Effects of side-chain edits in a three-helix minibinder against a lipase secretion chaperone

The target is a lipase secretion chaperone from Oxalobacteraceae, a protein of the family that helps secreted bacterial lipases to fold; the sequence used here may be only one domain of it. Nothing below has been measured in a laboratory: the structures and the outcomes alike are computed.

Target sequence: MRAASVGPEAANRLGDVDREQAEWKARIDAYLGERKRLLANSGSSDLSAALQQLRDARFTPDEQRRLAAYEQNP

The starting design is a minibinder of 93 residues.

Starting design: SSLAVIRQLPALRESIRYEIAILEVVADELIKKSKSPKRKKKIKKITRSVIDEVWAEFDAVSLGKNANEEKVEKAKKTISKLIKNLFKDLKKL

Modelled complex:
Amino acid sequence: MRAASVGPEAANRLGDVDREQAEWKARIDAYLGERKRLLANSGSSDLSAALQQLRDARFTPDEQRRLAAYEQNP
Amino acid sequence: SSLAVIRQLPALRESIRYEIAILEVVADELIKKSKSPKRKKKIKKITRSVIDEVWAEFDAVSLGKNANEEKVEKAKKTISKLIKNLFKDLKKL
């Protein structure tokens, strides 16, 4: 396999994709940690609202589509 | 087999990575050619939306406990369709 057909600009874009994925991983890990803490305090009557406020604070509506898979497999 | 699926997921991730890099090059070129700030904003928005959707499809199969060849193939087809439709939409702008 070669990068010759892709060139330096496309190779730079692969780096951008990798950096975005690393940043996403960090954001997800932080979110899941906070979510775990909220769930541990689930005696609160406002848990559902608090979880949604957390999602809205950390993620755009489009990004929130990606959360279900992580929430089901924390 | 389960072992074949485990190897297929890294290959799919690599394919997605490559396709997104190409998409970003294409989108950047279209943005540079556009004379309309509104059109530039639209290109950025629909490209980002599709990229997020592509990763959501991959995450659903890669993080799921019961990944199998059928689910991987379904994800591949959905992702391919998302990317194909994005290129069609970009051509109309």

In the modelled complex, helices 1 and 2 of the binder lie against the target, and helix 3 stands behind them without steady contact. Helix 1 runs along the target's first helical stretch. Its Arg17 forms a salt bridge with target Asp18, Ile20 and Ala21 sit against target Val17, Arg13 and Leu14, and Asp28 pairs with target Arg13. Two glutamates on this helix are less comfortably placed, Glu24 near target Glu20 and Glu29 near target Glu9. Helix 2 faces a region rich in arginine. Its Glu53 pairs with target Arg65 and its Asp59 with target Arg66, while Trp55 and Ala56 lie over Arg66 and Leu63 rests on target Ala69 and Tyr70. Each mutant below is compared with the current lead, which at the outset is this starting design.

1. The first mutant carries serine in place of Glu24 and tyrosine in place of Phe58. Taken together, the two edits appear to favor binding in the prediction, by a plain margin, and the mutant becomes the current lead. On helix 1, Glu24 touches target Arg13 but also sits near Glu20, which has the same negative charge. Ser24 keeps the contact with Arg13 and carries no charge, so relief of that repulsion is a likely contribution. Residue 58, on helix 2, has no steady target contact before or after. Because the edits arrive together, the gain can't be assigned to either one.

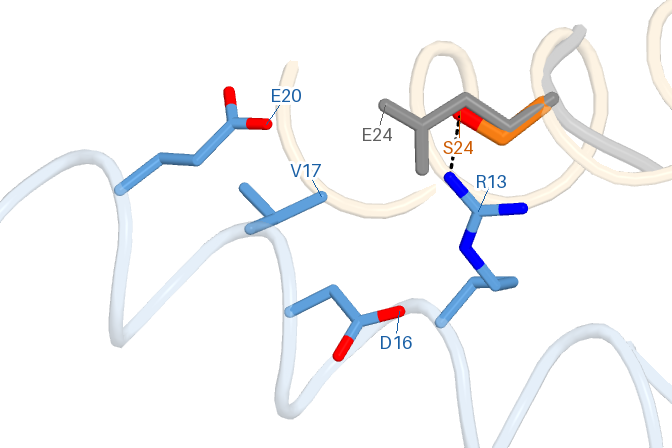
Close-up of serine in place of Glu24, with target residues Arg13, Asp16, Val17 and Glu20; the old side chain is gray, the new one orange and the target's residues blue. Only one of the repeated predictions is pictured each time, with dashes for its possible hydrogen bonds; the discussion ignores those that don't recur across predictions.

2. The second mutant has leucine in place of Arg17, on helix 1. This variant is annotated, on prediction alone, as affinity-lowering, and the current lead stays as it was. Arg17 lies against target Leu14 and Val17 and forms a salt bridge with target Asp18. Leu17 keeps only the contact with Val17. The probable reason is charge: leucine is at home beside valine but has nothing to offer the aspartate next to it.

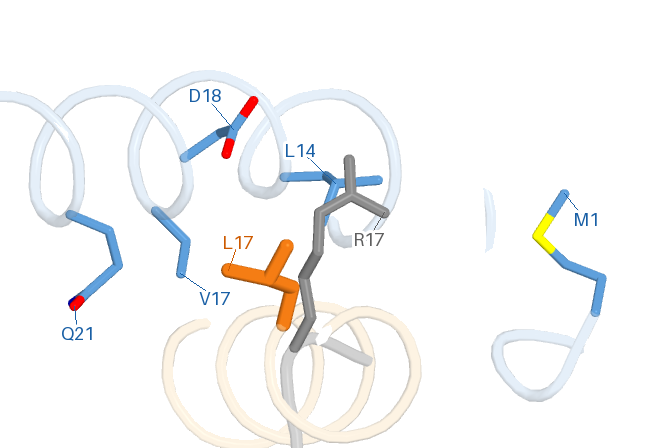
Close-up of leucine in place of Arg17, with target residues Met1, Leu14, Val17, Asp18 and Gln21.

3. Here tyrosine replaces Arg17 and phenylalanine replaces Tyr18, both on helix 1. For this double mutant, binding to the target probably persists unchanged, so the lead is retained. Tyr17 gives up the salt bridge but gains a hydrogen bond to target Asp18, and it lies against Val17, Asp18 and Gln21. Phe18 stays beside target Val6 and also meets Ser5. A plausible reading is that tyrosine, being both aromatic and polar, replaces much of what arginine supplies, which leucine at the same position does not. The second edit may also play a part, since the two are not separated.

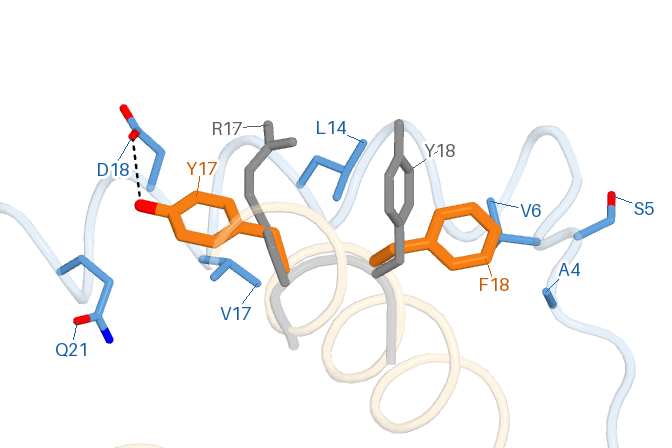
Close-up of tyrosine in place of Arg17 and phenylalanine in place of Tyr18, with target residues Ala4, Ser5, Val6, Leu14, Val17, Asp18 and Gln21.

4. This mutant has tyrosine in place of Phe87, on helix 3. Predicted affinity after the edit stands level with that of the current lead, which is kept. Neither the phenylalanine nor the tyrosine has a steady contact with the target, so the edit adds only a hydroxyl group away from the interface. Small shifts appear elsewhere: the binder's Tyr18 meets target Ala3, and its Trp55 gains a hydrogen bond to target Gln21. They bring no predicted advantage.

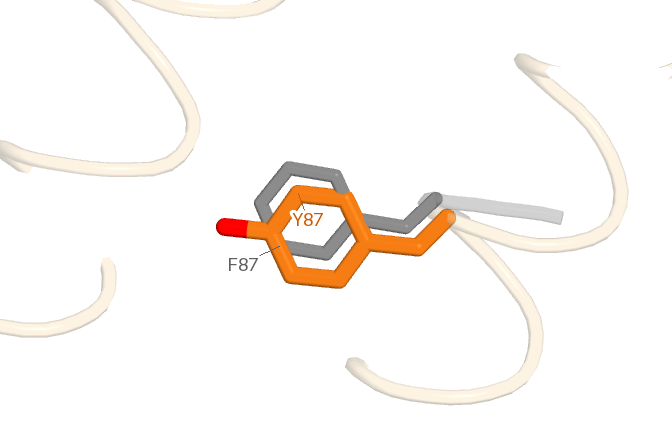
Close-up of tyrosine in place of Phe87, where no target residue is close enough to be drawn.

5. In this mutant glutamate takes the place of Asp59, on helix 2. Against the target, the variant is predicted to perform plainly better than the current lead, and it becomes the new lead. Asp59 already forms a salt bridge with target Arg66, a hydrogen bond to Tyr70 and a contact with the Tyr70 ring. Glu59 keeps all of these and adds a hydrogen bond to target Trp24. The two side chains have the same charge and differ in length, so the longer reach of glutamate is the likely source of the gain. Two neighbors on helix 2 also gain contacts, Asp52 a salt bridge with Arg66 and Trp55 a hydrogen bond to Gln21.

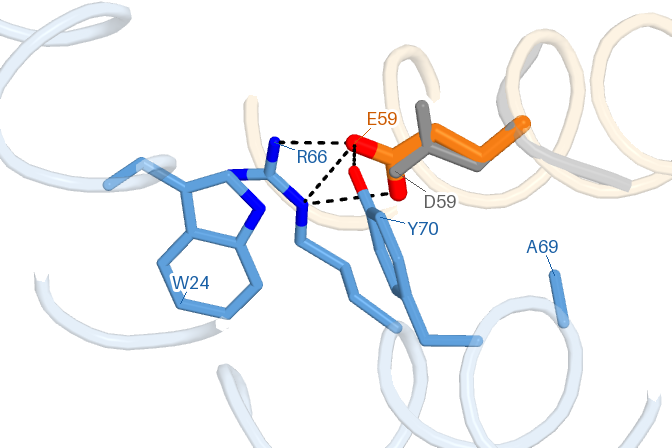
Close-up of glutamate in place of Asp59, with target residues Trp24, Arg66, Ala69 and Tyr70.

6. The edit here is asparagine in place of Gly64, in the loop after helix 2. Taken on its own, it appears to be binding-neutral in the prediction, and the lead carrying Ser24, Tyr58 and Glu59 remains. Gly64 only grazes target Asn73, and Asn64 does no more. The added polar side chain finds no steady partner, which fits the absence of any predicted effect.

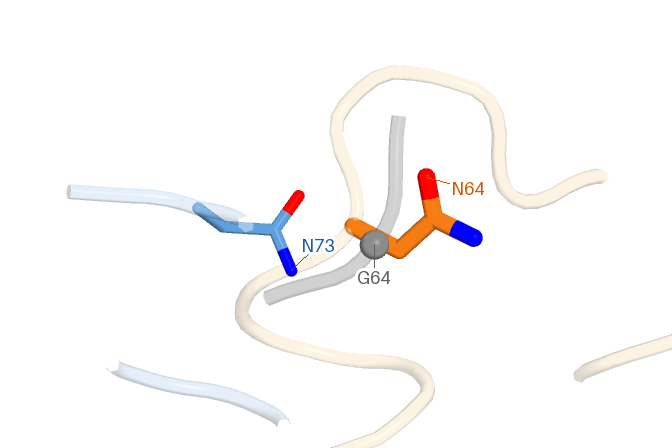
Close-up of asparagine in place of Gly64, with target residue Asn73.

7. This mutant pairs valine in place of Tyr18 with arginine in place of Glu29, both on helix 1. The variant is annotated as affinity-preserving, again a prediction, and the lead does not change. Tyr18 rests on target Leu14, whereas the smaller Val18 makes only slight contact with Leu14 and Val6. At position 29, a glutamate near the like-charged target Glu9 gives way to an arginine that forms a salt bridge with it. A small loss at one site may offset a small gain at the other, but the pair alone cannot show this.

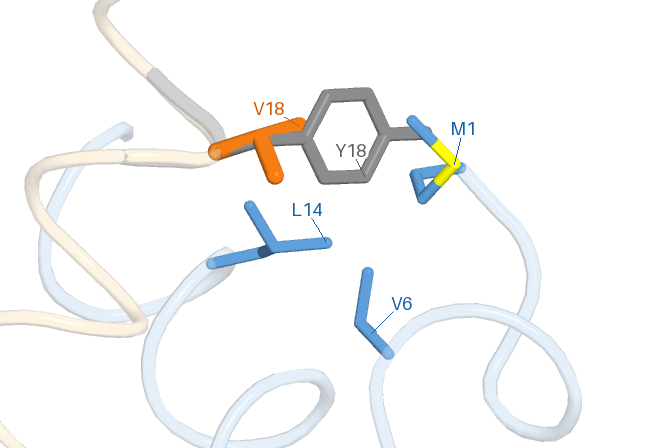
Close-up of valine in place of Tyr18, with target residues Met1, Val6 and Leu14.

8. Aspartate stands in place of Ala21, on helix 1. For this mutant, binding to the target probably deteriorates, and by a large margin, so the lead is kept. Ala21 is a small side chain set against target Arg13 and Leu14. Asp21 forms a salt bridge with Arg13 but loses its contact with Leu14. Around it, Asp28 loses its own salt bridge with Arg13, and Val25 comes away from target Glu9. The new charge seems merely to take over an arginine that was already paired, while placing a polar group where a small nonpolar one fits.

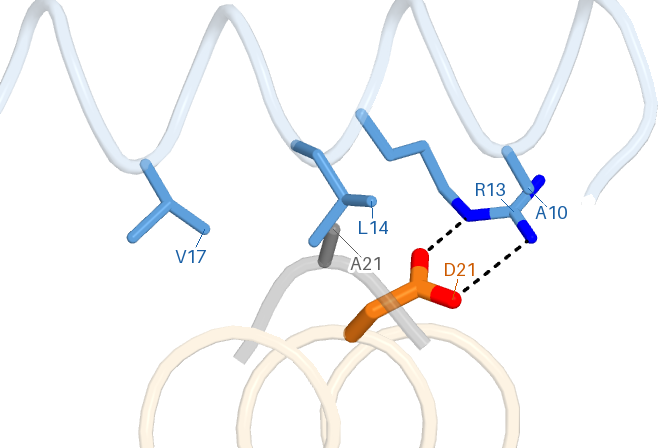
Close-up of aspartate in place of Ala21, with target residues Ala10, Arg13, Leu14 and Val17.

9. Leucine replaces Trp55 on helix 2, and asparagine replaces Gly64 in the loop that follows. Predicted affinity after the two edits stands level with that of the current lead, which is retained. Trp55 lies over target Gln21 and Arg66 and has a hydrogen bond to Gln21; Leu55 keeps only the contact with Arg66. Asn64 again merely grazes Asn73. Elsewhere Glu59 loses its hydrogen bond to Trp24, while Asp52 and Leu63 gain contacts with Arg66 and Asn73. These gains may compensate for the losses.

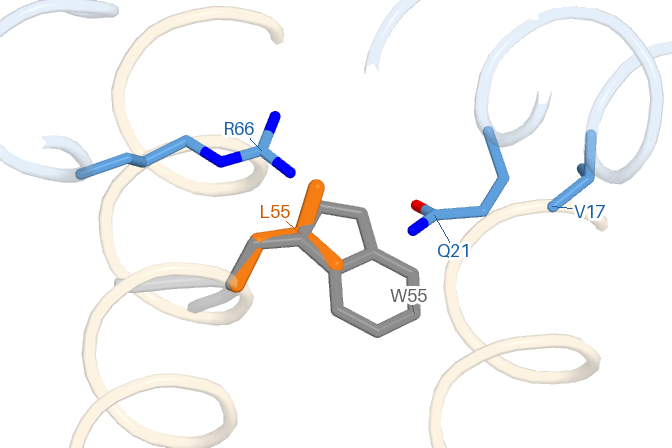
Close-up of leucine in place of Trp55, with target residues Val17, Gln21 and Arg66.

10. Two acidic residues of helix 2 are changed, with lysine in place of Glu53 and leucine in place of Glu59. Against the target, this mutant is predicted to perform far worse than the current lead, which stands. Glu53 forms a salt bridge with target Arg65, and Lys53 has no steady contact. Glu59 is bonded to Arg66, Trp24 and Tyr70, and Leu59 makes only slight contact with Lys25 and Tyr70. The binder also shifts on the target. Removing two negative charges from an arginine-rich surface is the probable cause, though the share of each edit is unknown.

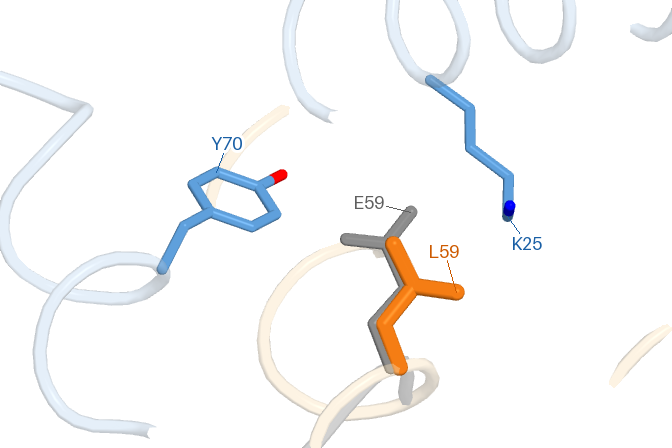
Close-up of leucine in place of Glu59, the old binder laid onto the new pose, with target residues Lys25 and Tyr70.

11. The edit is asparagine in place of Asp52, on helix 2. Taken on its own, it appears to be binding-neutral in the prediction, and the lead is unchanged. Asp52 has a salt bridge with target Arg66 but also sits near target Asp62, which shares its charge. Asn52 touches both residues without either charge effect. Losing an attraction and a repulsion together may explain the even result.

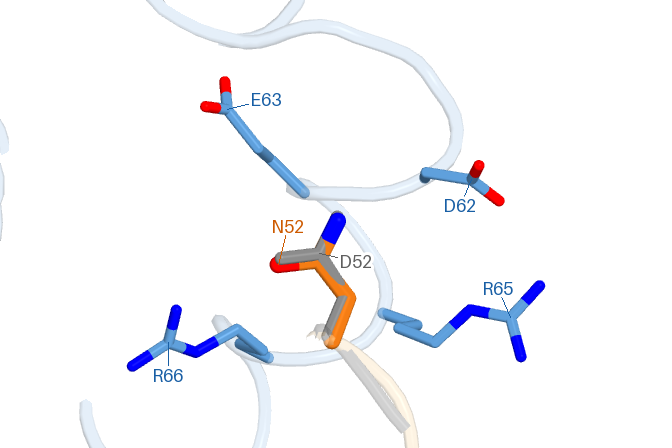
Close-up of asparagine in place of Asp52, with target residues Asp62, Glu63, Arg65 and Arg66.

12. Isoleucine replaces Tyr18 and asparagine replaces Ile22, both on helix 1. The variant is annotated as affinity-preserving, in prediction only, and the lead is kept. Ile18 has only slight contact with target Val6 and Leu14, where Tyr18 rests on Leu14. Ile22 lies against Val6, and Asn22 hardly meets Val6 or Ala10. Both contacts weaken without a predicted cost, which suggests that this edge of the interface contributes little.

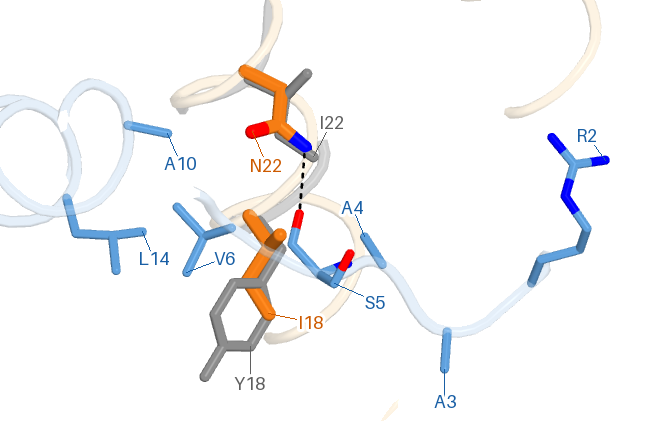
Close-up of isoleucine in place of Tyr18 and asparagine in place of Ile22, with target residues Arg2, Ala3, Ala4, Ser5, Val6, Ala10 and Leu14.

13. Methionine stands in place of Arg17 on helix 1, and lysine in place of Leu63 on helix 2. For this mutant, binding to the target probably deteriorates by a large margin, and the lead remains. Met17 loses the salt bridge with Asp18 and touches Arg66 instead. Leu63 sits against target Ala69 and Tyr70, and its backbone has a hydrogen bond to Asn73; Lys63 has no steady contact. The binder takes up a different pose. The loss of a charge at one site and of a nonpolar contact at the other may both matter, but they are not separated.

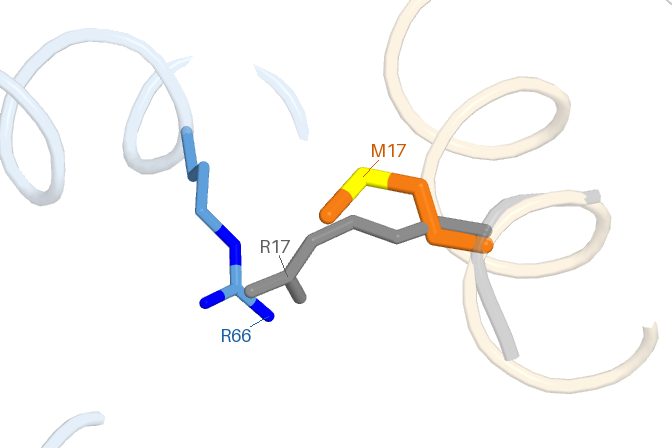
Close-up of methionine in place of Arg17, the old binder laid onto the new pose, with target residue Arg66.

14. Arginine takes the place of Glu29, on helix 1, this time alone. Predicted affinity after the edit stands level with that of the current lead, which is kept. Glu29 lies near the like-charged target Glu9, and Arg29 forms a salt bridge with it. Arg17 meanwhile loses its contact with Val17. The contacts don't fully explain why exchanging repulsion for attraction brings no predicted gain.

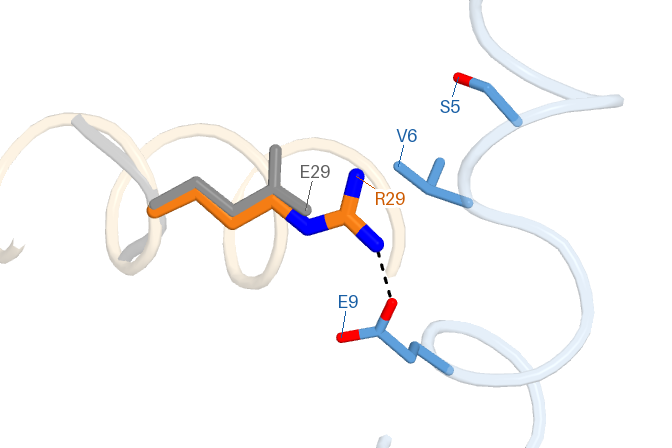
Close-up of arginine in place of Glu29, with target residues Ser5, Val6 and Glu9.

15. Leucine replaces Trp55, on helix 2, without a second edit. Against the target, the mutant is predicted to perform on par with the current lead, which stays in place. As in the earlier pair with Asn64, Leu55 keeps the contact with Arg66 but loses Gln21, and Glu59 loses its hydrogen bond to Trp24. Asp52 again gains a contact with Arg66. A nonpolar side chain over Arg66 seems sufficient here, and the ring is not required.

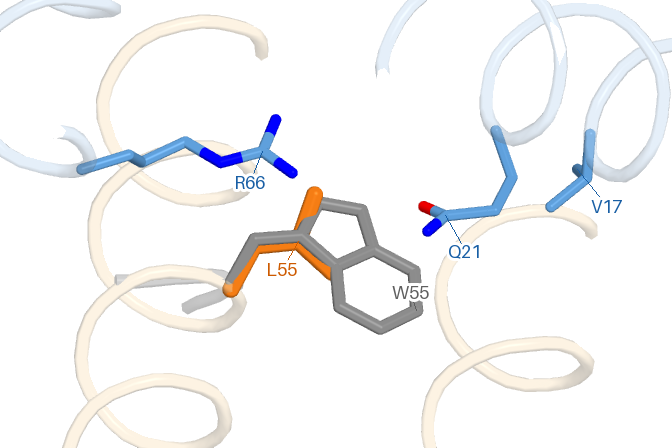
Close-up of leucine in place of Trp55, with target residues Val17, Gln21 and Arg66.

16. The edit is glycine in place of Lys81, on helix 3. Taken on its own, it appears to be binding-neutral in the prediction, and the lead is retained. Neither residue has a steady target contact, so the lost charge and side chain are not missed at the interface.

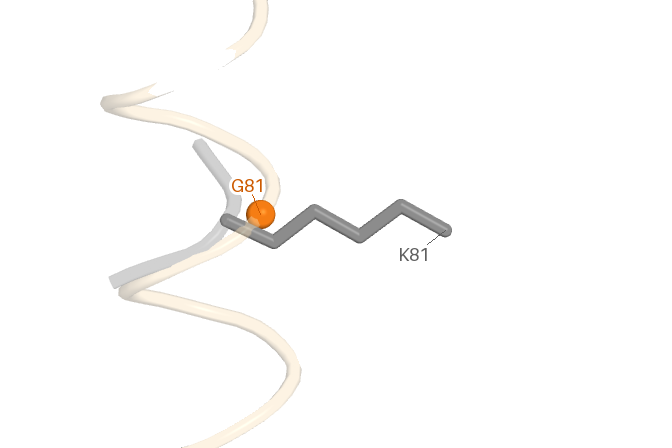
Close-up of glycine in place of Lys81, where no target residue is close enough to be drawn.

17. Lysine replaces Arg48 and isoleucine replaces Asp52, both on helix 2. The variant is annotated, as a prediction, as plainly affinity-lowering, and the lead is not displaced. Arg48 has a salt bridge with target Glu20; Lys48 pairs with Glu63 instead and sits near the like-charged Arg27. Ile52 lies against Trp24, Glu63 and Arg66 but loses the salt bridge with Arg66. Asn52 is tolerated at the same position, so a nonpolar side chain among charged residues is a possible cause, as is the lysine.

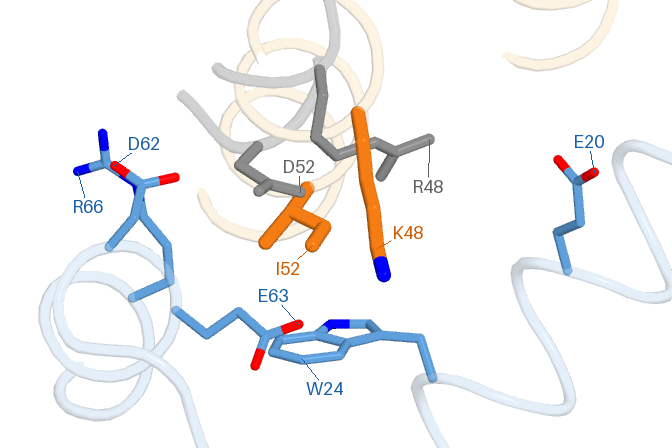
Close-up of isoleucine in place of Asp52 and lysine in place of Arg48, with target residues Glu20, Trp24, Asp62, Glu63 and Arg66.

The best design overall is therefore the mutant of trial 5, which differs from the start by Ser24, Tyr58 and Glu59. It is predicted to bind far better than the starting design.

Final design: SSLAVIRQLPALRESIRYEIAILSVVADELIKKSKSPKRKKKIKKITRSVIDEVWAEYEAVSLGKNANEEKVEKAKKTISKLIKNLFKDLKKL

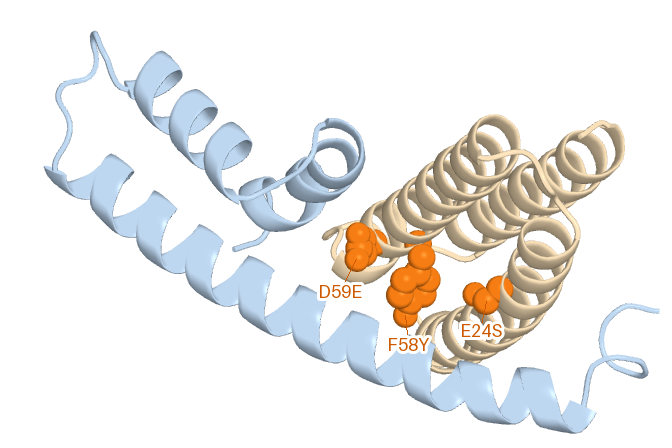
The whole final complex, with the target pale blue, the binder pale orange and the side chains that differ from the start shown as orange spheres.

The predictions favor a binder that matches the target's charges while keeping small and nonpolar contacts between them. On helix 2, position 59 should be a glutamate, long enough to reach Arg66, Tyr70 and Trp24 together. An acidic residue at 53 suits Arg65, although its loss is tested only alongside that of Glu59. On helix 1, position 17 needs a side chain that can engage Asp18: arginine does so, and tyrosine appears to serve, whereas leucine does not. Position 21 should stay small and uncharged against Arg13 and Leu14, leaving Arg13 free to pair with Asp28. A nonpolar residue at 63 probably helps against Ala69 and Tyr70, and at 55 leucine serves as well as tryptophan. Position 52 accepts aspartate or asparagine, while isoleucine is doubtful. Serine at 24 avoids a negative charge near Glu20, though its benefit is not separated from that of Tyr58. Positions 18, 29 and 64 tolerate the changes tried, as do the two tested sites on helix 3, and offer little to gain. What is best avoided is a new charge beside a target residue that already has a partner, and the loss of acidic side chains facing the target's arginines.